Mutating a minibinder against a MerR-type protein

The target was an HTH merR-type domain-containing protein from Desulfobacterales, or possibly one domain of it.

Target sequence: MNKQTYSIGDASKKTGVSLKKLRSWESRYIPEPERIVCGERSYRRYTQDQIYLIIKIKEYQDMGFLLPVAVKKANEDISRQEPKAE

Starting binder: SPEEAKLNATLTILEEAARKSGVEPEDLTQWFLDNHADLIKQLSLDELKGKAGDLVKEWKADMAAHQ

The predicted pose of the binder on its target:
Amino acid sequence: MNKQTYSIGDASKKTGVSLKKLRSWESRYIPEPERIVCGERSYRRYTQDQIYLIIKIKEYQDMGFLLPVAVKKANEDISRQEPKAE
Amino acid sequence: SPEEAKLNATLTILEEAARKSGVEPEDLTQWFLDNHADLIKQLSLDELKGKAGDLVKEWKADMAAHQ
Repeated sequence: MNKQTYSIGDASKKTGVSLKKLRSWESRYIPEPERIVCGERSYRRYTQDQIYLIIKIKEYQDMGFLLPVAVKKANEDISRQEPKAE
Repeated sequence: SPEEAKLNATLTILEEAARKSGVEPEDLTQWFLDNHADLIKQLSLDELKGKAGDLVKEWKADMAAHQ
């Protein structure tokens, strides 16, 4: 709960992925972000891990991979780099 | 509470301005809360209505500078 989280606008700035794409990728290609309540509204909050995943997907797309392949490659990279025990 | 009522009214004003400009309301209001929440206490609702267009422009400029 103490980790820095980011709005969808901040996520878009940090990743280079448009707001429309981030919403369209949700649940299908990237995990659904947590939502926080403010007044009568709720808002998406992205973790740094989710930002990193989105960055990796974007990098593979920029190399020319189609989105499903870019997602697979990005997740494989993250699996190699992360310790299994948390 | 009067503070929560003003918060919700402020967000409603901004949502209307976002819709008029083709901006997703959630995106504008979250940005406002992260960057301009102090204005809720500083300005009346009428003043916030007057600034809403400028706030949309500021958000668009901020997003464009990072695209």

All structures and effects described here were computed, and none was measured by experiment.

Design 1. As a result of E26M+D27S, much of the predicted affinity was lost. In the starting binder's second helix, Glu26 had rested against target Tyr43 and formed a salt bridge with target Arg44, while Asp27 had paired with target Arg23. The variant could not be placed reliably on the target. Removing negative charge opposite these arginines was a likely cause, though neither mutation was tested alone. The starting sequence remained the working design.

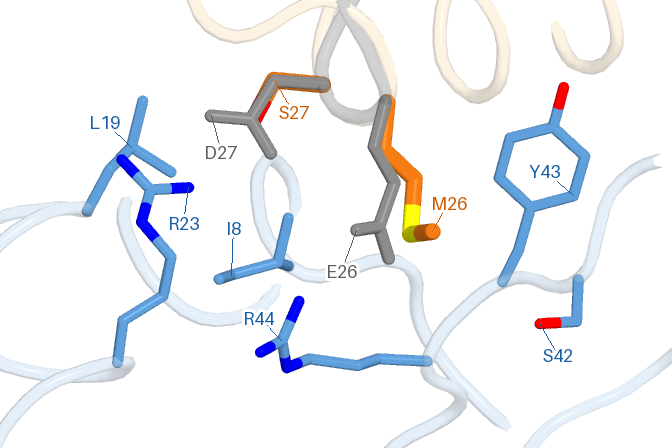
E26M+D27S laid onto the earlier pose near target Arg23, Tyr43 and Arg44, with old side chains gray, new ones orange and target residues blue. Each close-up shows one of several predicted models, with close polar atoms joined by dashes; the description keeps to bonds found in a majority of the models.

Design 2. With T29K, the binder was expected to bind far less strongly. Thr29, in helix 2, had touched target Tyr43 and hydrogen-bonded to it. The variant had no dependable binding geometry and was dropped. A long, positive lysine may have crowded the tyrosine or been repelled by nearby target Arg41.

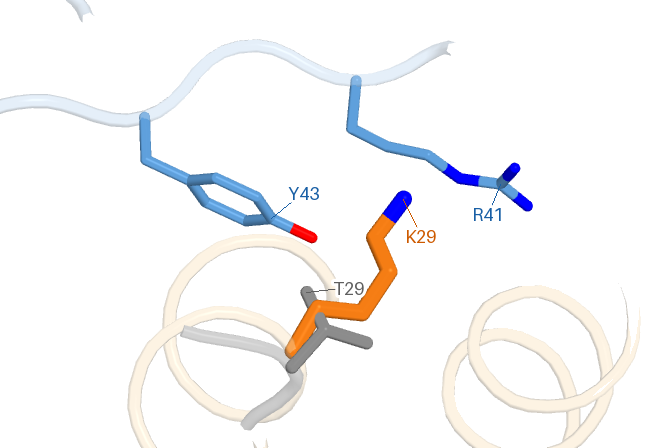
T29K laid onto the earlier pose beside target Arg41 and Tyr43.

Design 3. The Q30L variant's predicted affinity sank far below that of the working design. Gln30, in helix 2, had lain against target Ser7 and Tyr43 and hydrogen-bonded to target Arg45. No convincing complex emerged with leucine, whose branched, nonpolar side chain may have fitted poorly in these polar surroundings. The mutation was not kept.

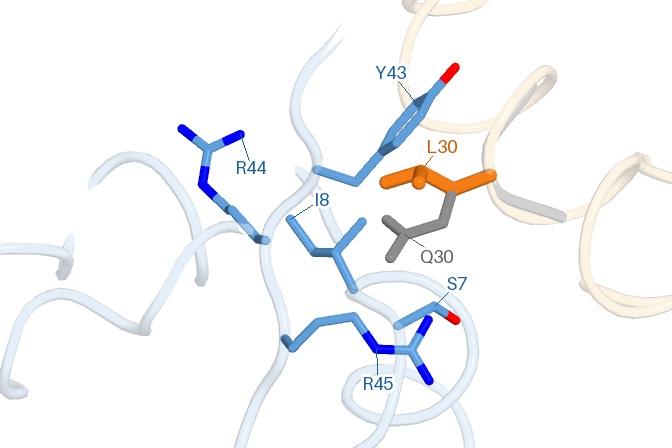
Q30L superimposed on the earlier pose among target Ser7, Tyr43 and Arg45.

Design 4. Computed affinity after L7F+T29G was improved. In helix 1, Leu7 had contacted target Cys38, and the larger Phe7 reached target Gly39 as well. Gly29 gave up the threonine's hydrogen bond and only grazed target Tyr43. Elsewhere, binder Asn8 gained a backbone hydrogen bond with target Arg41, and binder Glu26 settled against target Arg44. Either the added aromatic surface or the room freed at position 29 could have helped. Both mutations entered the working design.

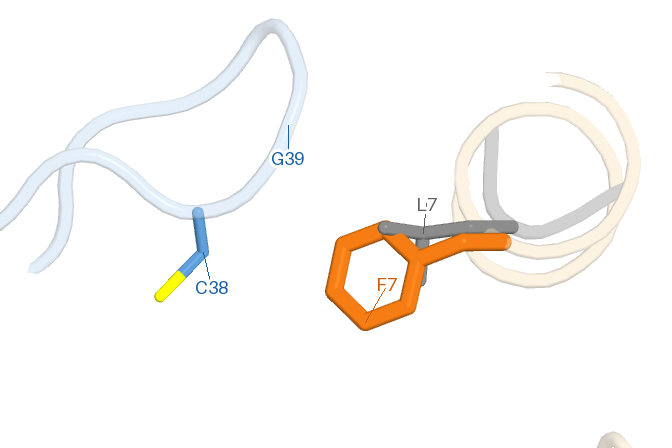
L7F beside target Cys38 and Gly39.

Design 5. E26K+H66F brought a large loss of predicted affinity. In the working design, Glu26 had formed salt bridges with target Arg23 and Arg44 and hydrogen-bonded to the latter's backbone, while His66 in helix 3 had leaned on target Lys13. The variant found no reliable placement and was discarded. Putting a positive charge between arginines was the likelier problem, although the phenylalanine could have contributed.

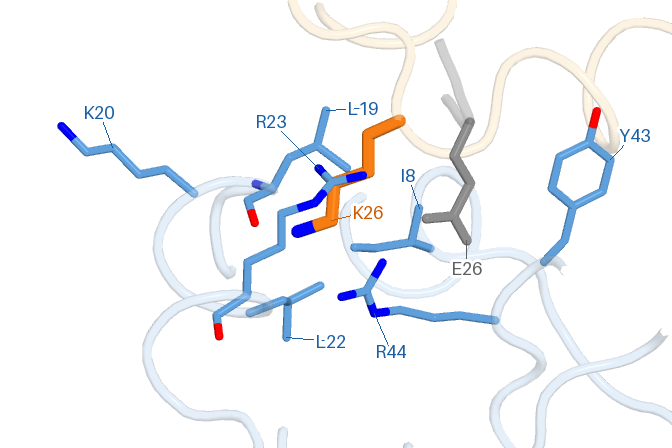
E26K laid onto the earlier pose near target Arg23, Tyr43 and Arg44.

Design 6. With V23I, the binder was predicted to bind more strongly. Position 23, in the loop between helices 1 and 2, made no persistent target contact as either valine or isoleucine, so its own contacts did not explain the gain. Binder Glu15 did acquire a hydrogen bond to target Tyr43, perhaps because the larger side chain adjusted how the helices sat. Ile23 joined the working design.

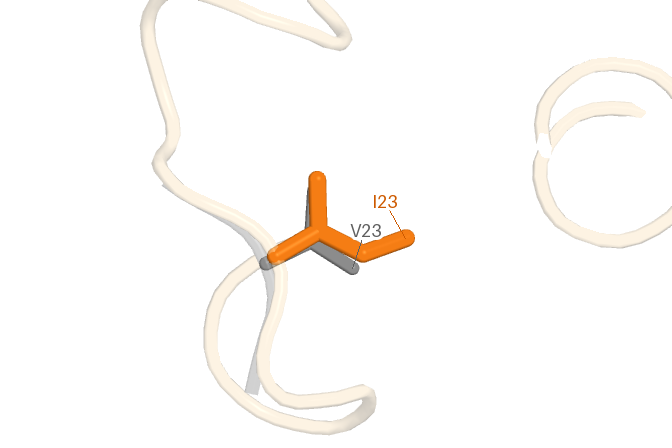
V23I, with no target residue close enough to be drawn.

Design 7. The E24L variant's modelled affinity fell far below that of the working design. Glu24, in the same binder loop, had rested against target Arg23, and with leucine the complex became uncertain. Even without a salt bridge, the glutamate may have offered useful negative charge near the arginine or supported the loop's shape. Glu24 stayed.

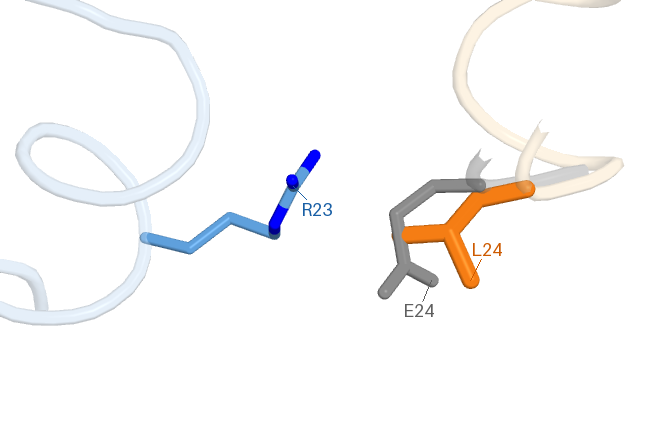
E24L beside target Arg23.

Design 8. Predicted affinity after E15L was sharply reduced. Glu15, in helix 1, had formed a salt bridge with target Arg41 and a hydrogen bond with target Tyr43. Leucine offered similar bulk but could make neither interaction, which plausibly explained why no trustworthy complex was found. The working design was unchanged.

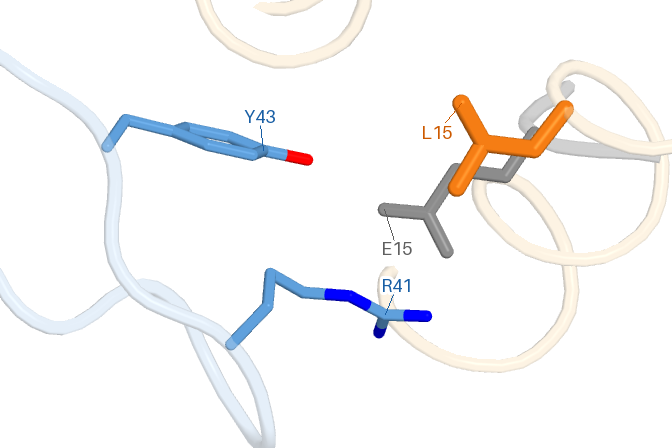
E15L superimposed on the earlier pose beside target Arg41 and Tyr43.

Design 9. As a result of E15A, much of the computed affinity was lost. Alanine also removed the binder's carboxylate from target Arg41 and Tyr43, and the binding geometry was again unresolved. Since small and large nonpolar residues fared alike, the missing polar interactions seemed a better explanation than crowding. Glu15 was retained.

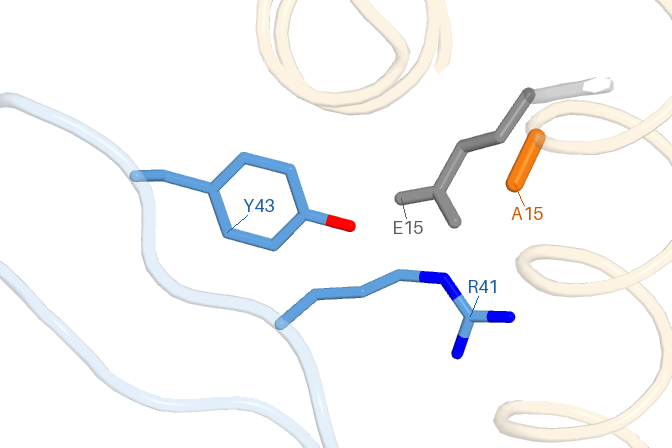
E15A beside target Arg41 and Tyr43.

Design 10. With E26M+G29A, the binder was expected to bind far less strongly. Methionine preserved roughly the length of binder Glu26 but lacked the charge that had paired with target Arg23 and Arg44. Alanine added a methyl group where binder Gly29 had just brushed target Tyr43. The variant could not be positioned with confidence and was set aside. Its sharing E26M with design 1 pointed toward the lost carboxylate, without clearing the alanine.

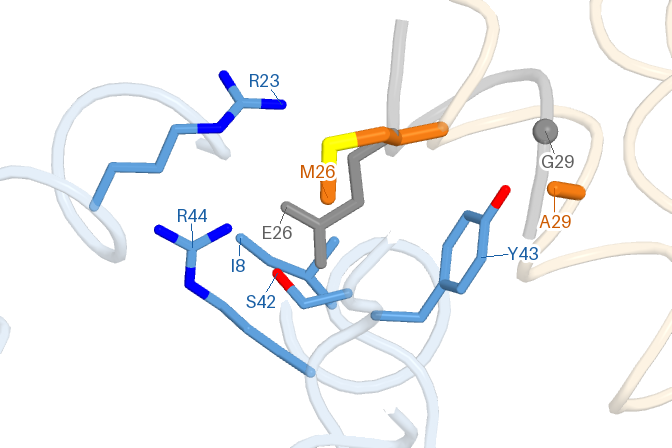
E26M+G29A near target Arg23, Tyr43 and Arg44.

Design 11. The Q30S variant's predicted affinity rose above that of the working design. Serine kept contact with target Tyr43 but gave up the glutamine's contact with target Ser7 and its hydrogen bonds to target Arg45 and the Arg44 backbone. Binder Phe7 also lost touch with target Gly39. In exchange, binder Asn8 gained a hydrogen bond to target Glu40, and binder Leu11 closed against target Cys38 and Tyr43. A small polar residue may have let helix 1 seat better, in a way the bulkier leucine tried earlier could not. Ser30 was carried forward.

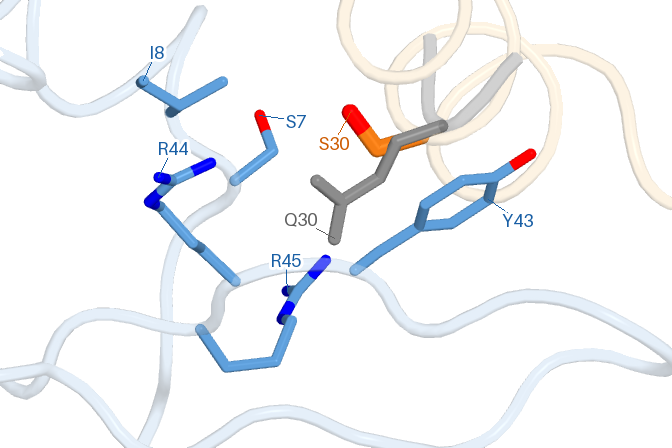
Q30S among target Ser7, Tyr43, Arg44 and Arg45.

Design 12. Modelled affinity after L33W was reduced. Leu33, in helix 2, had nestled against target Cys38 and Tyr43. Tryptophan kept Cys38 but traded Tyr43 for target Ile36. Although binder Met63 gained contact with target Gly9, helix 1 suffered: Asn8 lost a hydrogen bond to target Glu40, Leu11 left target Cys38, and Glu15 no longer lay snugly against target Arg41. The large ring may have wedged that helix outward. Leu33 was kept.

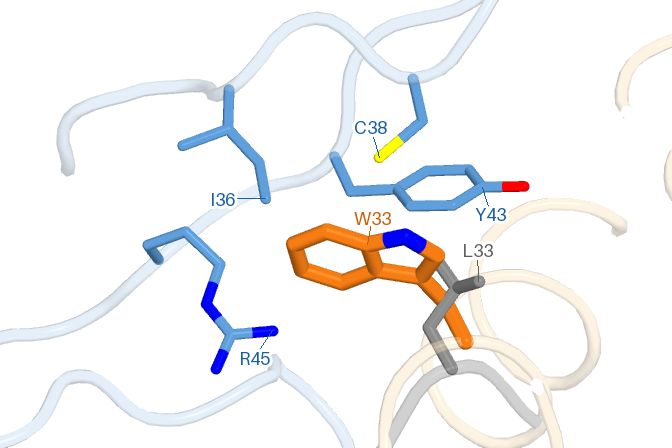
L33W near target Ile36, Cys38 and Tyr43.

Design 13. As a result of D34N, predicted affinity was neither clearly gained nor lost. Asp34, in helix 2, had formed a salt bridge with target Arg45 while sitting near the like-charged target Asp10. Neutral asparagine instead hydrogen-bonded to target Ser7 and Asp10. Binder Phe7 regained target Gly39, while binder Leu33 lost target Cys38. The benefits and costs apparently cancelled, and the working design kept Asp34.

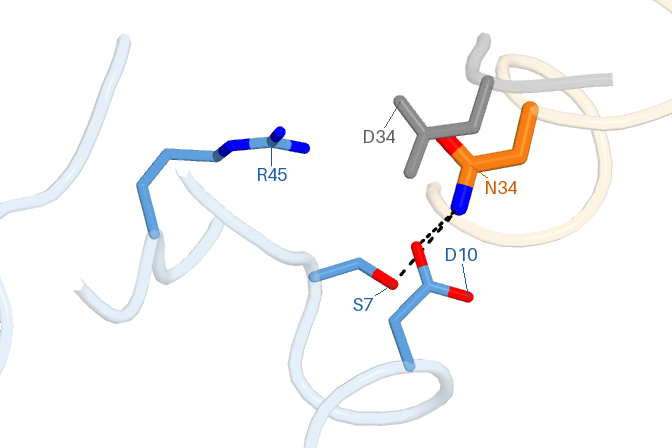
D34N among target Ser7, Asp10 and Arg45.

Design 14. With L11H, the binder was predicted to bind far less strongly. Leu11, in helix 1, had fitted against target Cys38, Arg41 and Tyr43. Histidine still touched Arg41 and Tyr43 and even hydrogen-bonded to the tyrosine, but it lost Cys38. Binder Asn8 also lost its close fit against target Gly39 and Glu40, along with a hydrogen bond to the latter. The polar ring seemed to disturb more than its new bond repaid, and it was not adopted.

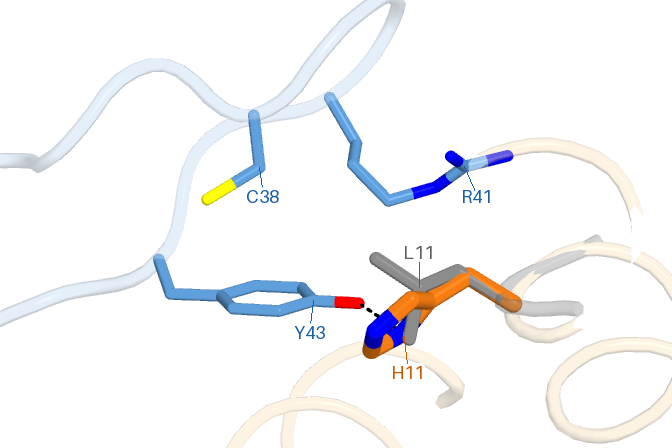
L11H among target Cys38, Arg41 and Tyr43.

Design 15. The E15I+E26I variant's computed affinity dropped far below that of the working design. Binder Glu15 had engaged target Arg41 and Tyr43, while binder Glu26 had bridged target Arg23 and Arg44 and lain against target Ile8 and Tyr43. No credible complex remained. Isoleucine's nonpolar surface presumably could not stand in for the carboxylates, consistent with earlier mutations at both positions. Both glutamates stayed.

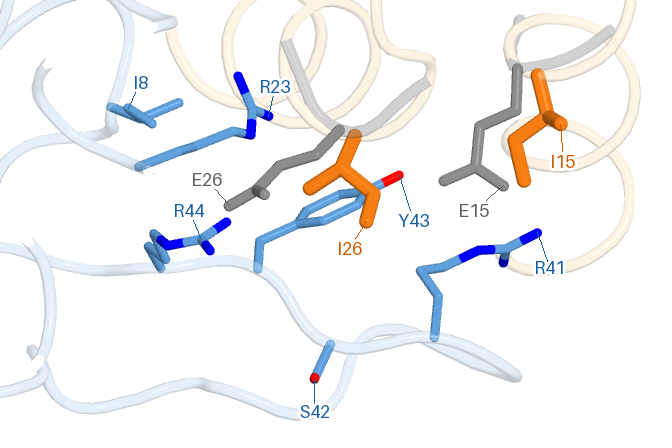
E15I+E26I laid onto the earlier pose near target Arg23, Arg41, Tyr43 and Arg44.

Design 16. Expected affinity after N8R was reduced. Binder Asn8 had sat against target Gly39 and Glu40, hydrogen-bonding to the backbone and side chain of Glu40 and to target Arg41. Arginine retained only the Gly39 contact, and binder Leu33 lost touch with target Cys38. No salt bridge to Glu40 appeared, suggesting that a short amide suited this turn better than a long, positive side chain. Asn8 was retained.

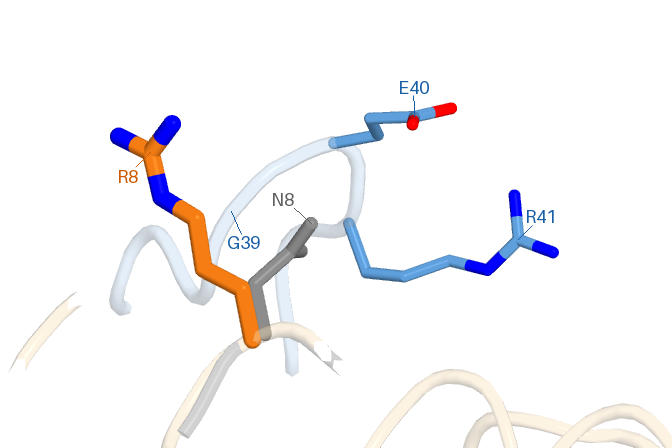
N8R beside target Gly39, Glu40 and Arg41.

Design 17. N8L+E26R led to a large loss of predicted affinity. Leucine removed the binder amide that had bonded to target Glu40 and Arg41, while arginine reversed the charge facing target Arg23 and Arg44. Either change could have accounted for the lack of a well-defined complex, and neither was kept.

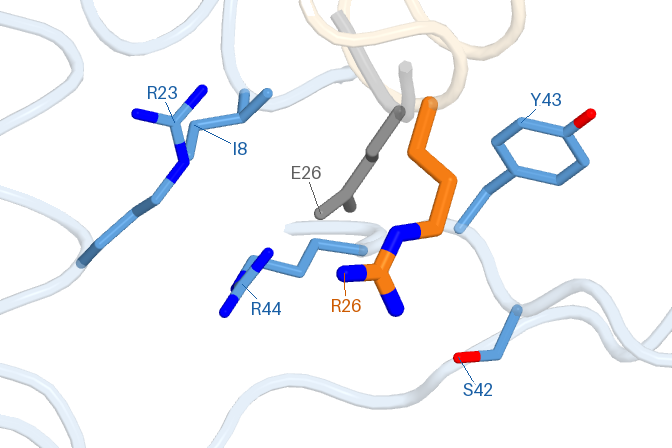
E26R near target Arg23, Tyr43 and Arg44.

The best design overall was design 11, which carried L7F+V23I+T29G+Q30S. It had a confidently modelled interface and was predicted to bind far better than the starting binder.

Final sequence: SPEEAKFNATLTILEEAARKSGIEPEDLGSWFLDNHADLIKQLSLDELKGKAGDLVKEWKADMAAHQ

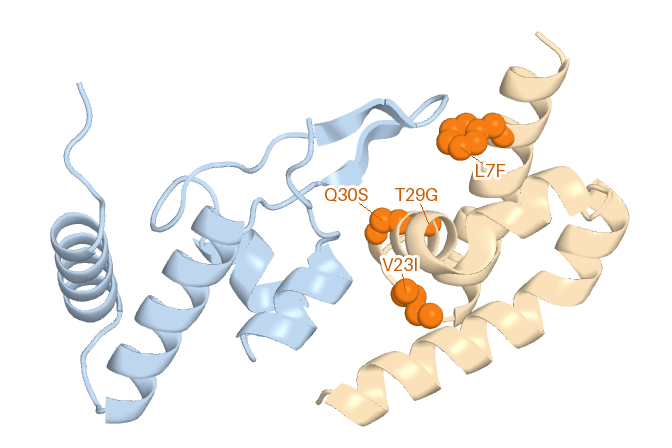
The final complex, with the target pale blue, the binder pale orange and the side chains that differ from the start as orange spheres.

Taken together, the predictions favored acidic side chains facing the target's arginines. The clearest case was binder Glu15, opposite target Arg41 and Tyr43, and binder Glu24 also mattered beside target Arg23. Binder Glu26 appeared central between target Arg23 and Arg44, although it was only ever changed alongside another residue. Around the target's stretch from Cys38 to Tyr43, the models favored a short hydrogen-bonding amide at binder position 8 and medium-sized nonpolar leucines at 11 and 33. They also preferred a small serine at 30, isoleucine at loop position 23, and phenylalanine at 7 together with glycine at 29. Position 34 accepted aspartate or asparagine about equally.

The predictions argued against nonpolar replacements for the interface glutamates, positive charge at binder positions 8, 26 or 29, leucine at 30, histidine at 11 and tryptophan at 33. They favored a good fit across the whole interface over any one hydrogen bond: Q30S surrendered its own hydrogen bonds and did better, whereas L11H formed a new one and did far worse.